The target is the outer-membrane lipoprotein carrier protein from a Deltaproteobacteria bacterium, a member of the family that ferries lipoproteins across the periplasm. The binder is a nanobody, numbered sequentially along the chain shown.

Target sequence: MIGKICVSLIYLLISQKADLVSDLQNRYDRIKDFKAEFIQSYYSANGTLLMESKGKLYYKKSGMFKWEYETPKAKEFVIKGNKLFVYLKDDGIVYVDEDFKSSQLKLVMLFLYGVGSIEREFNVDKVDEEEEFARILLTPREATTQIAQMIMHIRKNEKNVEKLEIIDNLNNRNVFRFKNITFDTGLKESFFNFRIPEGVEVSPIPKDLFK

Starting binder: QVQLQESGGGLVQAGGSLRLSCAASGNISSIDSMGWYRQAPGKERELVASIYTSGNTYYADSVKGRFTISRDNAKNTVYLQMNSLKPEDTAVYYCAAIQLKWDYDLDPYVVLNVYWGQGTQVTVSS

Here is the predicted structure of the unmutated complex.
Amino acid sequence: MIGKICVSLIYLLISQKADLVSDLQNRYDRIKDFKAEFIQSYYSANGTLLMESKGKLYYKKSGMFKWEYETPKAKEFVIKGNKLFVYLKDDGIVYVDEDFKSSQLKLVMLFLYGVGSIEREFNVDKVDEEEEFARILLTPREATTQIAQMIMHIRKNEKNVEKLEIIDNLNNRNVFRFKNITFDTGLKESFFNFRIPEGVEVSPIPKDLFK
Amino acid sequence: QVQLQESGGGLVQAGGSLRLSCAASGNISSIDSMGWYRQAPGKERELVASIYTSGNTYYADSVKGRFTISRDNAKNTVYLQMNSLKPEDTAVYYCAAIQLKWDYDLDPYVVLNVYWGQGTQVTVSS
């Protein structure tokens, strides 16, 4: 009896972890498009809020992304096919990568799950469940210079990611709060077409962005 | 490197005013925003106000309507005008400059470099 109870308890905990992550993956694998409003708060390792930004995120299935920052500075990131455009609206410049691979944007992939699998990219270290909420603790399977850990905060009834915490190797935190999340809104592919505005400077992505 | 020099702190009675200054020097062409932070004894450092190169500003709720951040681009100096001061405003005030870098391995978001001043004491007596 005791041995069966202990094994069943361990199996239940493992099964619960897999069930929630699998449910999230299945939900997001079925969406055609997605949009949300976000608030991004960046904290130093000692917990000091350094910067807060607001904007909108758009996704359409098969790797189309638009990430618009509205405050405090207007900027826009557009990914479609093998191209990335970074438009710094307040500076009047567009950076372009014409041989871009979507796998280079780990965070965007995880927000949307439509490009990759949570379990393929991350180890699921822990799932903490409460009545209305769950936390999923993730570490990258492959080391990156920027991500040491991720924490997904799930509203269980709706199975929506409402908060995402990205902790870097220096213990700084990049925290996204999503609201007004909508799925299958009918976003057209042409919404993700980027037209370079007249009169803006155009440049390749500076190589020192990665240093 | 960016160097920050704060001035303007001191002792003031409740209801009074102070104006803090922060002059930036060094490699300042890449600074995205400058701001003021404060740390009272036994408390965590908190953001008070920020001003961005766009001209947009941010204020903590506790200081909205009483504090004003402004910038003199010719002098590379940011000011914090503090009016209607309360004893709760007593803290060491730090100037910070935030430099943004792109890192699209992490996301289309930038990585932040933060430069701190040494701080200036503001004491508000009742």

The site is a largely greasy, aromatic surface edged with charged and polar residues. In the starting model, the binder's CDR1 offers D32, which forms a salt bridge with target K73. CDR2 lays Y52 on M51 and P72, while T53, S54 and N56 hydrogen-bond nearby. The long CDR3 covers most of the rest, reaching residues such as L50, F77 and Q146.

Structures and effects alike are computed, not measured: every effect reported here rests on the interface score of a structure prediction model. Each round changes the parent sequence, meaning the best design so far.

### Round 1: Y104->I

Is there any binding benefit from Y104->I, in CDR3?

None; it is a predicted liability, and the parent sequence stays as it was. The binder's Y104 hydrogen-bonds to target D97 and packs against Q104 and I205. The model places I104 with no confidence. Isoleucine's side chain cannot hydrogen-bond, so losing the link to D97 probably contributes.

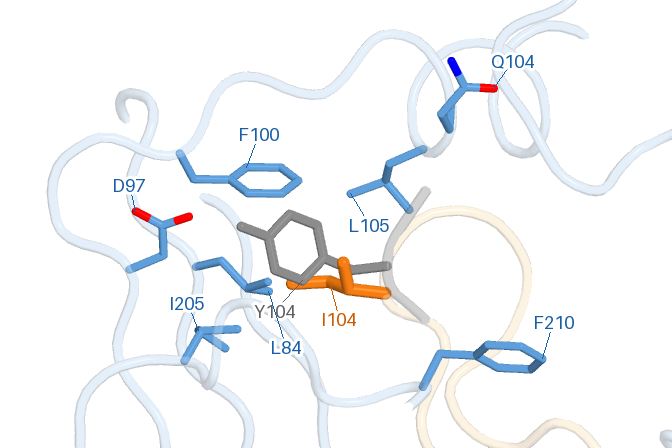
Y104->I near target residues D97, Q104 and I205, with the old side chain in gray, the new one in orange and the target in blue. Here and below, any dashes link polar atoms that lie close in one sampled model; the text goes by what most predictions agree on, which may be fewer bonds.

### Round 2: L100->E

True or false: L100->E, in CDR3, strengthens binding to the target.

True; binding is predicted to improve by a large margin, and E100 enters the parent sequence. L100 packs against target M51. E100 keeps that contact and adds a salt bridge with K75, while the binder's Y52 now also packs against K73. The likely reason is charge: an acid facing a lysine gains an attraction that leucine cannot offer.

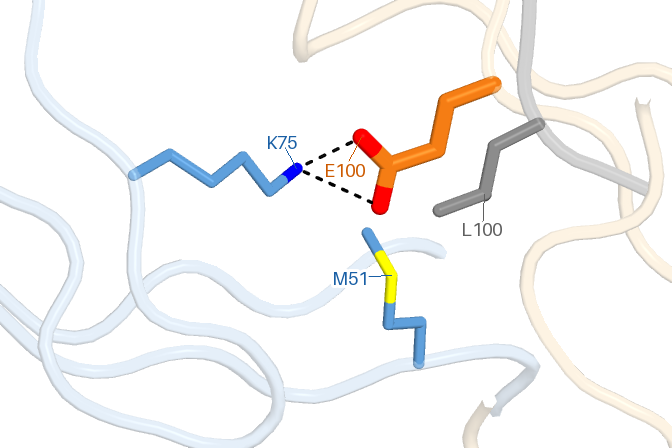
L100->E beside target residues M51 and K75.

### Round 3: D32->E with Y109->F

We are deciding which designs to keep, so should the variant with D32->E (CDR1) and Y109->F (CDR3) bind worse than the parent sequence?

Yes, far worse by prediction, so neither mutation is kept. E32 still forms the salt bridge with target K73. Y109 only grazes Q40, Y69 and N174, and F109 has no steady contact at all. Elsewhere, W102 gains backbone hydrogen bonds with L209 and K211, but E100 loses M51 and L112 loses L50. Phenylalanine's missing hydroxyl may matter beside polar Q40 and N174, though the pair was only tested together.

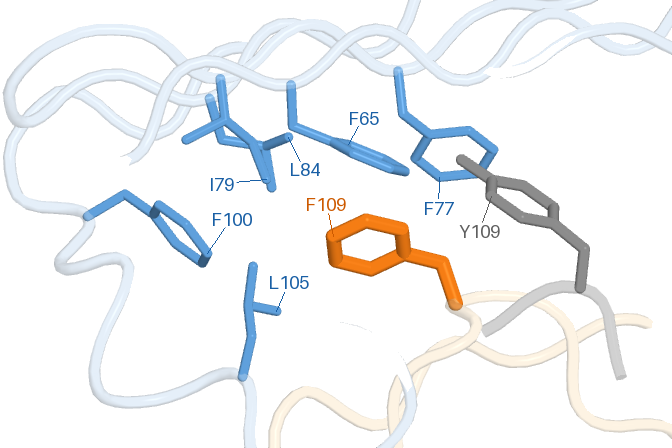
Y109->F, with the old binder laid onto the new pose, near target residues F65, F77 and F100.

### Round 4: W102->F

Does W102->F, in CDR3, bring any binding benefit?

No benefit and no harm: the prediction is about level, and the parent sequence keeps W102. The tryptophan packs against target V86, I205 and F210. F102 holds V86 and F210, swaps I205 for K75, F77 and L209, and adds a backbone hydrogen bond with L209. One aromatic ring probably stands in for another on this greasy surface.

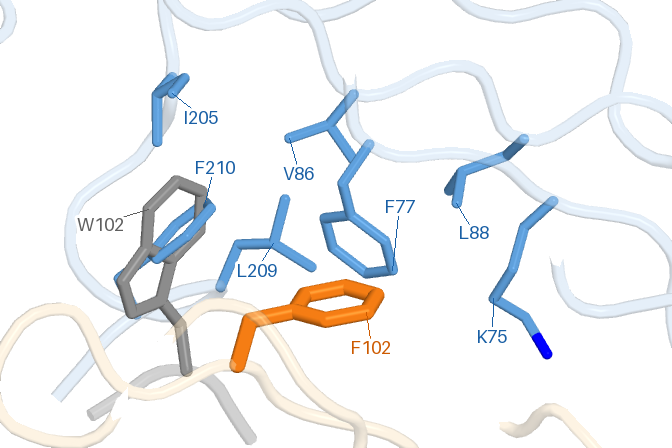
W102->F among target residues F77, V86, L209 and F210.

### Round 5: K101->A with V114->G

True or false: K101->A and V114->G, both in CDR3, together strengthen binding.

False; binding is predicted to get far weaker, and the parent sequence is unchanged. K101 merely brushes target L209, whereas V114 packs against L50. Neither replacement is placed with confidence. Glycine has no side chain to pack with, which may explain part of the loss, but the two mutations are not separated.

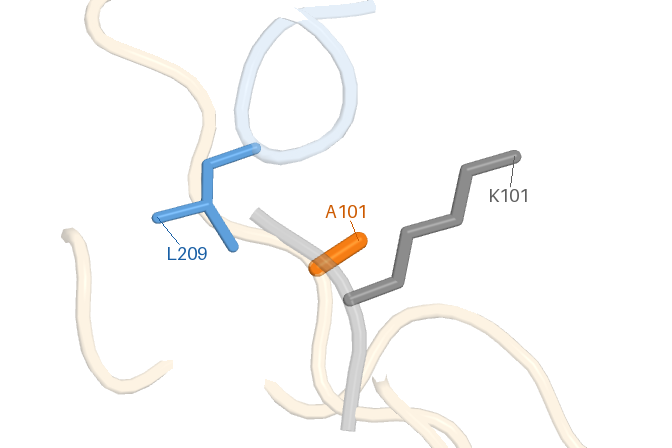
K101->A near target residue L209.

### Round 6: Y104->V with V110->I

Would the variant carrying Y104->V and V110->I, both in CDR3, be expected to bind worse than the parent sequence?

No, it should bind better, and both mutations are carried forward. By now Y104 scarcely meets target D97, so there is less to lose than in the first round; V104 packs against I205. I110 keeps V110's backbone hydrogen bond to N174, adds others to Q40 and Y69, and packs against Y69 and K75. The larger isoleucine plausibly fills more space, but the gain belongs to the pair.

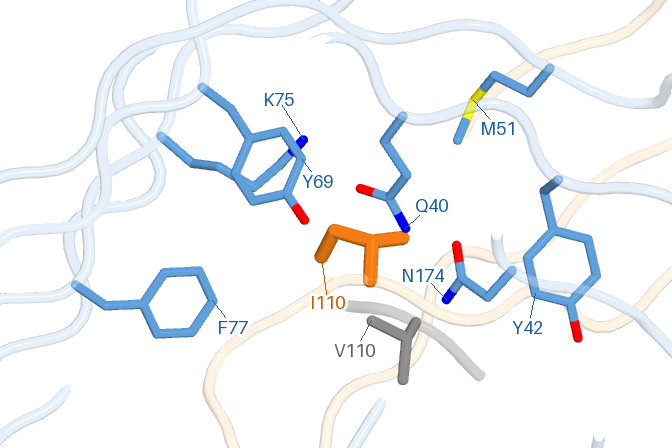
V110->I near target residues Q40, Y69, K75 and N174.

### Round 7: D32->W with Y52->V

Any predicted benefit from D32->W in CDR1 and Y52->V in CDR2?

None; the pair is a severe predicted liability and is dropped. D32 forms salt bridges with target K73 and K211, despite sitting close to the like-charged D91. Y52 packs against M51, P72 and K73. Neither new side chain has a confident position. Tryptophan carries no charge to pair with the lysines, and valine is smaller than tyrosine, so both changes could hurt.

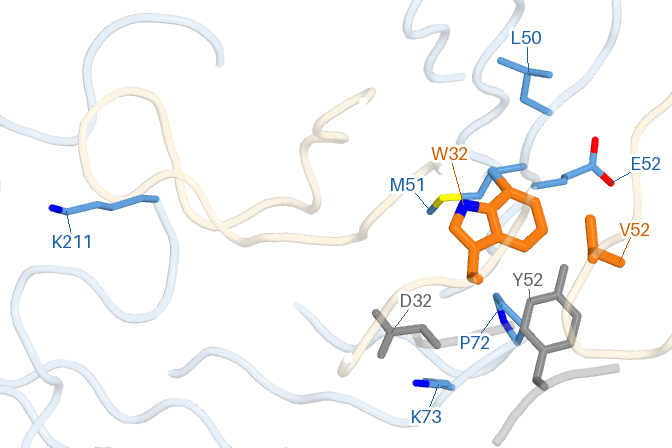
D32->W and Y52->V near target residues M51, P72, K73 and K211.

### Round 8: Y52->E with S54->I

True or false: Y52->E and S54->I, both in CDR2, improve binding.

False; it is predicted to become far weaker, and the parent sequence stands. Y52's packing on target M51, P72 and K73 shrinks to a graze of K73. S54 hydrogen-bonds to the backbone of P72 and packs against K73 and D90; I54 only skims D91. Y37, T53 and N56 also lose hydrogen bonds, while I110 gains M51 and L112 gains a backbone hydrogen bond to Y42. Glutamate lacks tyrosine's aromatic ring, and isoleucine lacks serine's hydroxyl; either could be to blame.

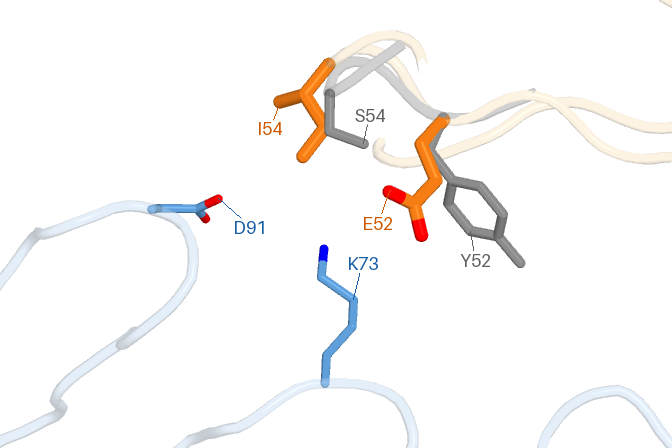
Y52->E and S54->I, with the old binder laid onto the new pose, near target residues K73 and D91.

### Round 9: P108->R

If we must choose which designs to keep, should P108->R, in CDR3, bind worse than the parent sequence?

Yes, far worse by prediction, and P108 remains. The proline packs against target F65 and F77; R108 packs against F176 instead. Other contacts go too: Y52 with M51, D103's hydrogen bond to Q146, and Y109 with I166. V111 does gain L50. A long, charged side chain probably suits this aromatic patch poorly.

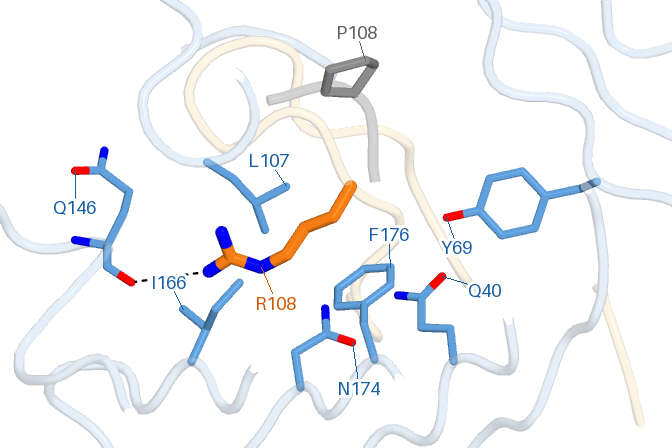
P108->R near target residues Q146, I166 and F176.

### Round 10: N56->D with Q99->L

Is there a binding benefit from N56->D in CDR2 and Q99->L in CDR3?

None; the prediction is far worse, and the parent sequence is kept. N56 hydrogen-bonds to the backbone of target P72, but D56 barely reaches that residue. Position 99 has no steady target contact before or after, so the contacts do not show what Q99->L does. Y52 loses M51, S54 loses its hydrogen bond to P72, and D103 loses Q146. Replacing a neutral amide with a negative charge may disturb the P72 contact.

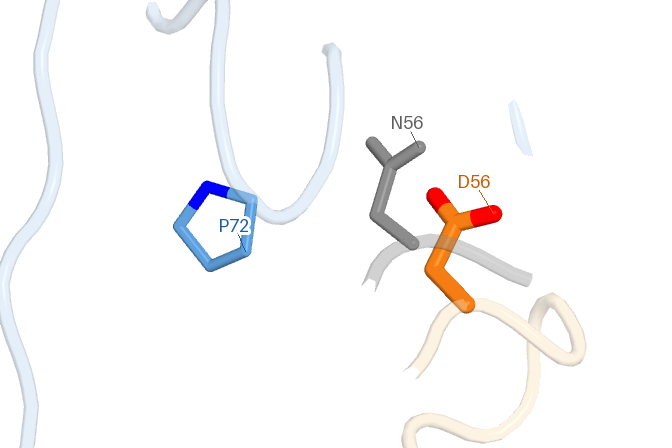
N56->D beside target residue P72.

### Round 11: S54->F with Y109->H

True or false: S54->F in CDR2 and Y109->H in CDR3 strengthen binding to the target.

False; binding is predicted to be far weaker, and neither mutation is carried forward. F54 gives up the hydrogen bond to target P72, along with K73 and D90, and packs against D91. Y109 packs against W67, L107, I166, N174 and F176, of which H109 retains only W67 and F176. T53 and E100 lose contacts as well, and Y52 loses M51, although W102 gains L88 and I110 gains M51. Bulky phenylalanine is probably a poor substitute for small, polar serine, but the effects cannot be split.

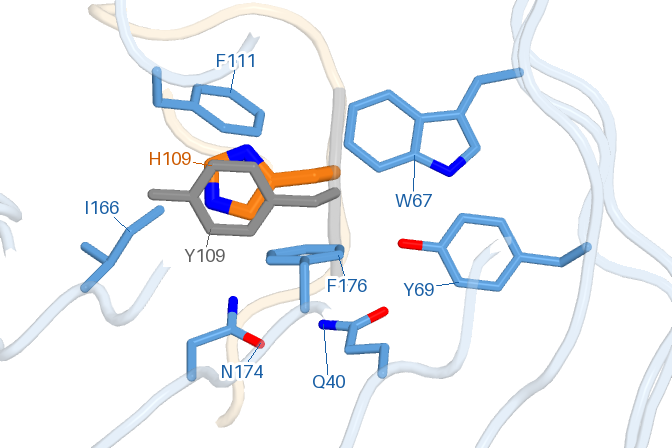
Y109->H near target residues W67, I166, N174 and F176.

### Round 12: D32->E with Y52->E

Should the variant with D32->E (CDR1) and Y52->E (CDR2) bind worse than the parent sequence?

Yes, far worse by prediction, so D32 and Y52 stay. The parent's D32 bridges target K73 and K211, and its Y52 packs against M51, P72 and K73. Neither glutamate is placed confidently. D32->E retains the charge and held K73 in an earlier round, so losing tyrosine's aromatic ring is the more natural suspect, though not an isolated one.

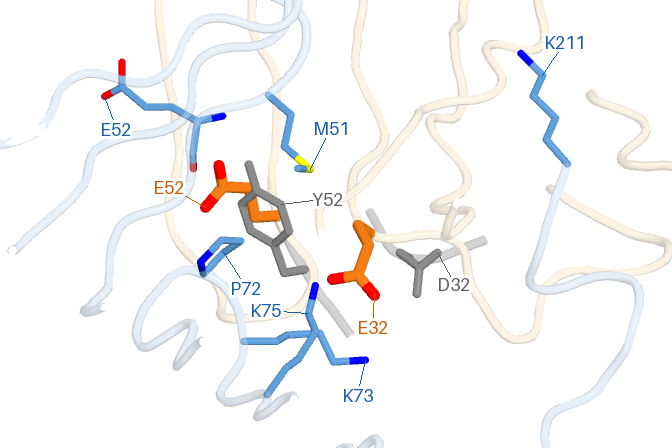
D32->E and Y52->E near target residues M51, P72, K73 and K211.

### Round 13: V111->I

Does V111->I, in CDR3, offer any benefit?

No benefit, no harm: predicted binding is about the same, and V111 stays in the parent sequence. Both side chains pack against target Y42. D103 loses its hydrogen bond to Q146, with no clear cost overall. The two residues are similarly greasy and close in size, which fits the level result.

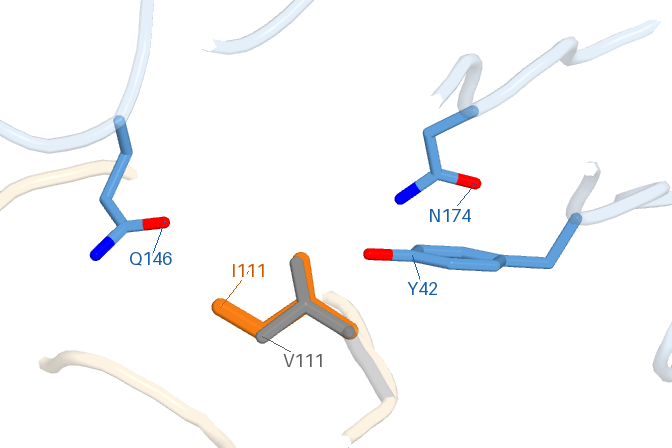
V111->I near target residues Y42 and Q146.

### Round 14: D103->L with D107->M

True or false: D103->L and D107->M, both in CDR3, strengthen binding.

True; binding is predicted to improve, and both mutations join the parent sequence. D103's hydrogen bond to target Q146 gives way to L103 packing against Q146, D208 and L209. D107 packs against L107 and hydrogen-bonds to the backbone of V108 and M109; M107 instead packs against F77, V86 and F210. N56, K101 and W102 pick up contacts, while R45, W102 and P108 each lose one. Greasy side chains probably suit these neighbors better than acids, but the credit is shared.

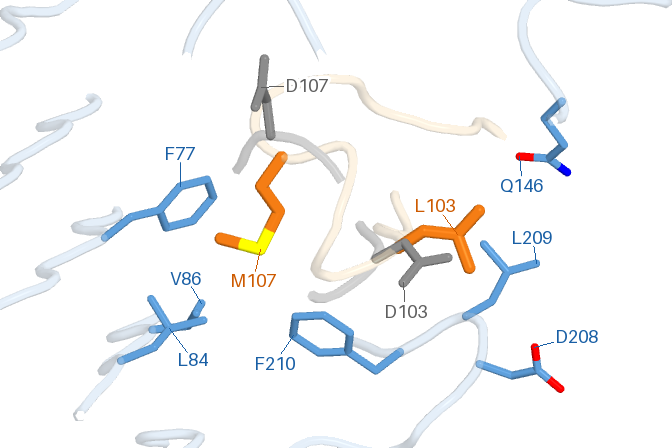
D103->L and D107->M among target residues F77, V86, L209 and F210.

### Round 15: I110->V with L112->T

Would the variant with I110->V and L112->T, both in CDR3, be expected to bind worse than the parent sequence?

Yes, worse, so both mutations are left out. V110 keeps all of I110's contacts: target Y42, M51 and the backbone hydrogen bond to N174. T112 keeps Y42 but loses L50 and M51. Y37's hydrogen bond moves from L50 to L49, V114 gains L50, and R45 and L103 each lose a contact. Threonine is smaller and more polar than leucine, which makes position 112 the likelier weak point, though not a proven one.

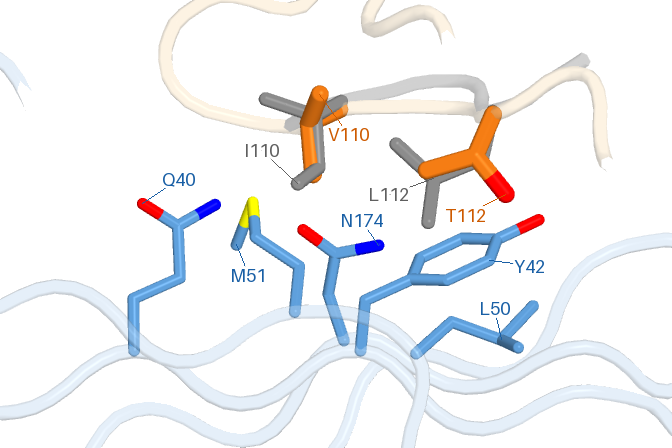
I110->V and L112->T near target residues Y42, L50, M51 and N174.

### The design that remains

The overall best is the parent sequence as it stood after D103->L and D107->M. It also carries L100->E, Y104->V and V110->I, and is predicted to bind far better than the starting design.

Final binder: QVQLQESGGGLVQAGGSLRLSCAASGNISSIDSMGWYRQAPGKERELVASIYTSGNTYYADSVKGRFTISRDNAKNTVYLQMNSLKPEDTAVYYCAAIQEKWLVDLMPYIVLNVYWGQGTQVTVSS

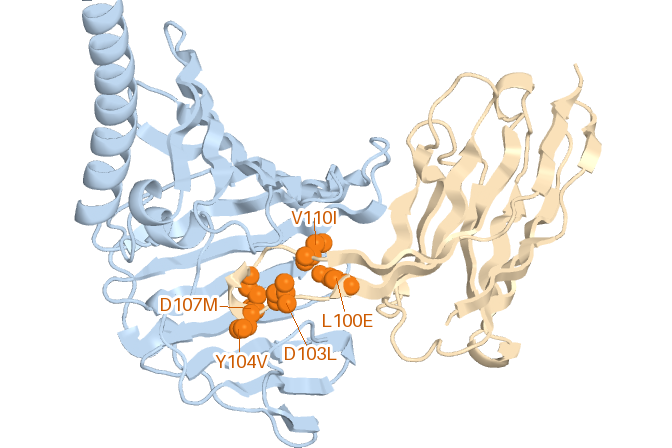
The whole final complex, with the target in pale blue, the binder in pale orange and the side chains that differ from the start as orange spheres.

### What this target wants from a binder

The predictions favor an acid wherever the binder meets a lysine. E100 against target K75 is the clearest case, since that mutation was tested alone. D32, facing K73 and K211, fits the same idea, though its replacements always came with a partner.

In CDR2, they favor an aromatic Y52 over M51, P72 and K73, and small polar residues at 54 and 56 beside P72. Every departure from these scores far worse, but always in a pair.

In CDR3, they favor greasy side chains over the target's greasy patches: leucine at 103, methionine at 107, isoleucine at 110 and leucine at 112. An aromatic at 102 serves as either tryptophan or phenylalanine, and 111 accepts valine or isoleucine. Y109 looks worth keeping, since both phenylalanine and histidine accompany large losses. Position 104 depends on context: isoleucine alone scores worse in the starting design, while valine scores better later, alongside V110->I.

The clearest thing to avoid is arginine at 108, where proline sits among aromatics. Glycine at 114 and a negative charge at 56 also look risky, with less certainty because neither was tested alone.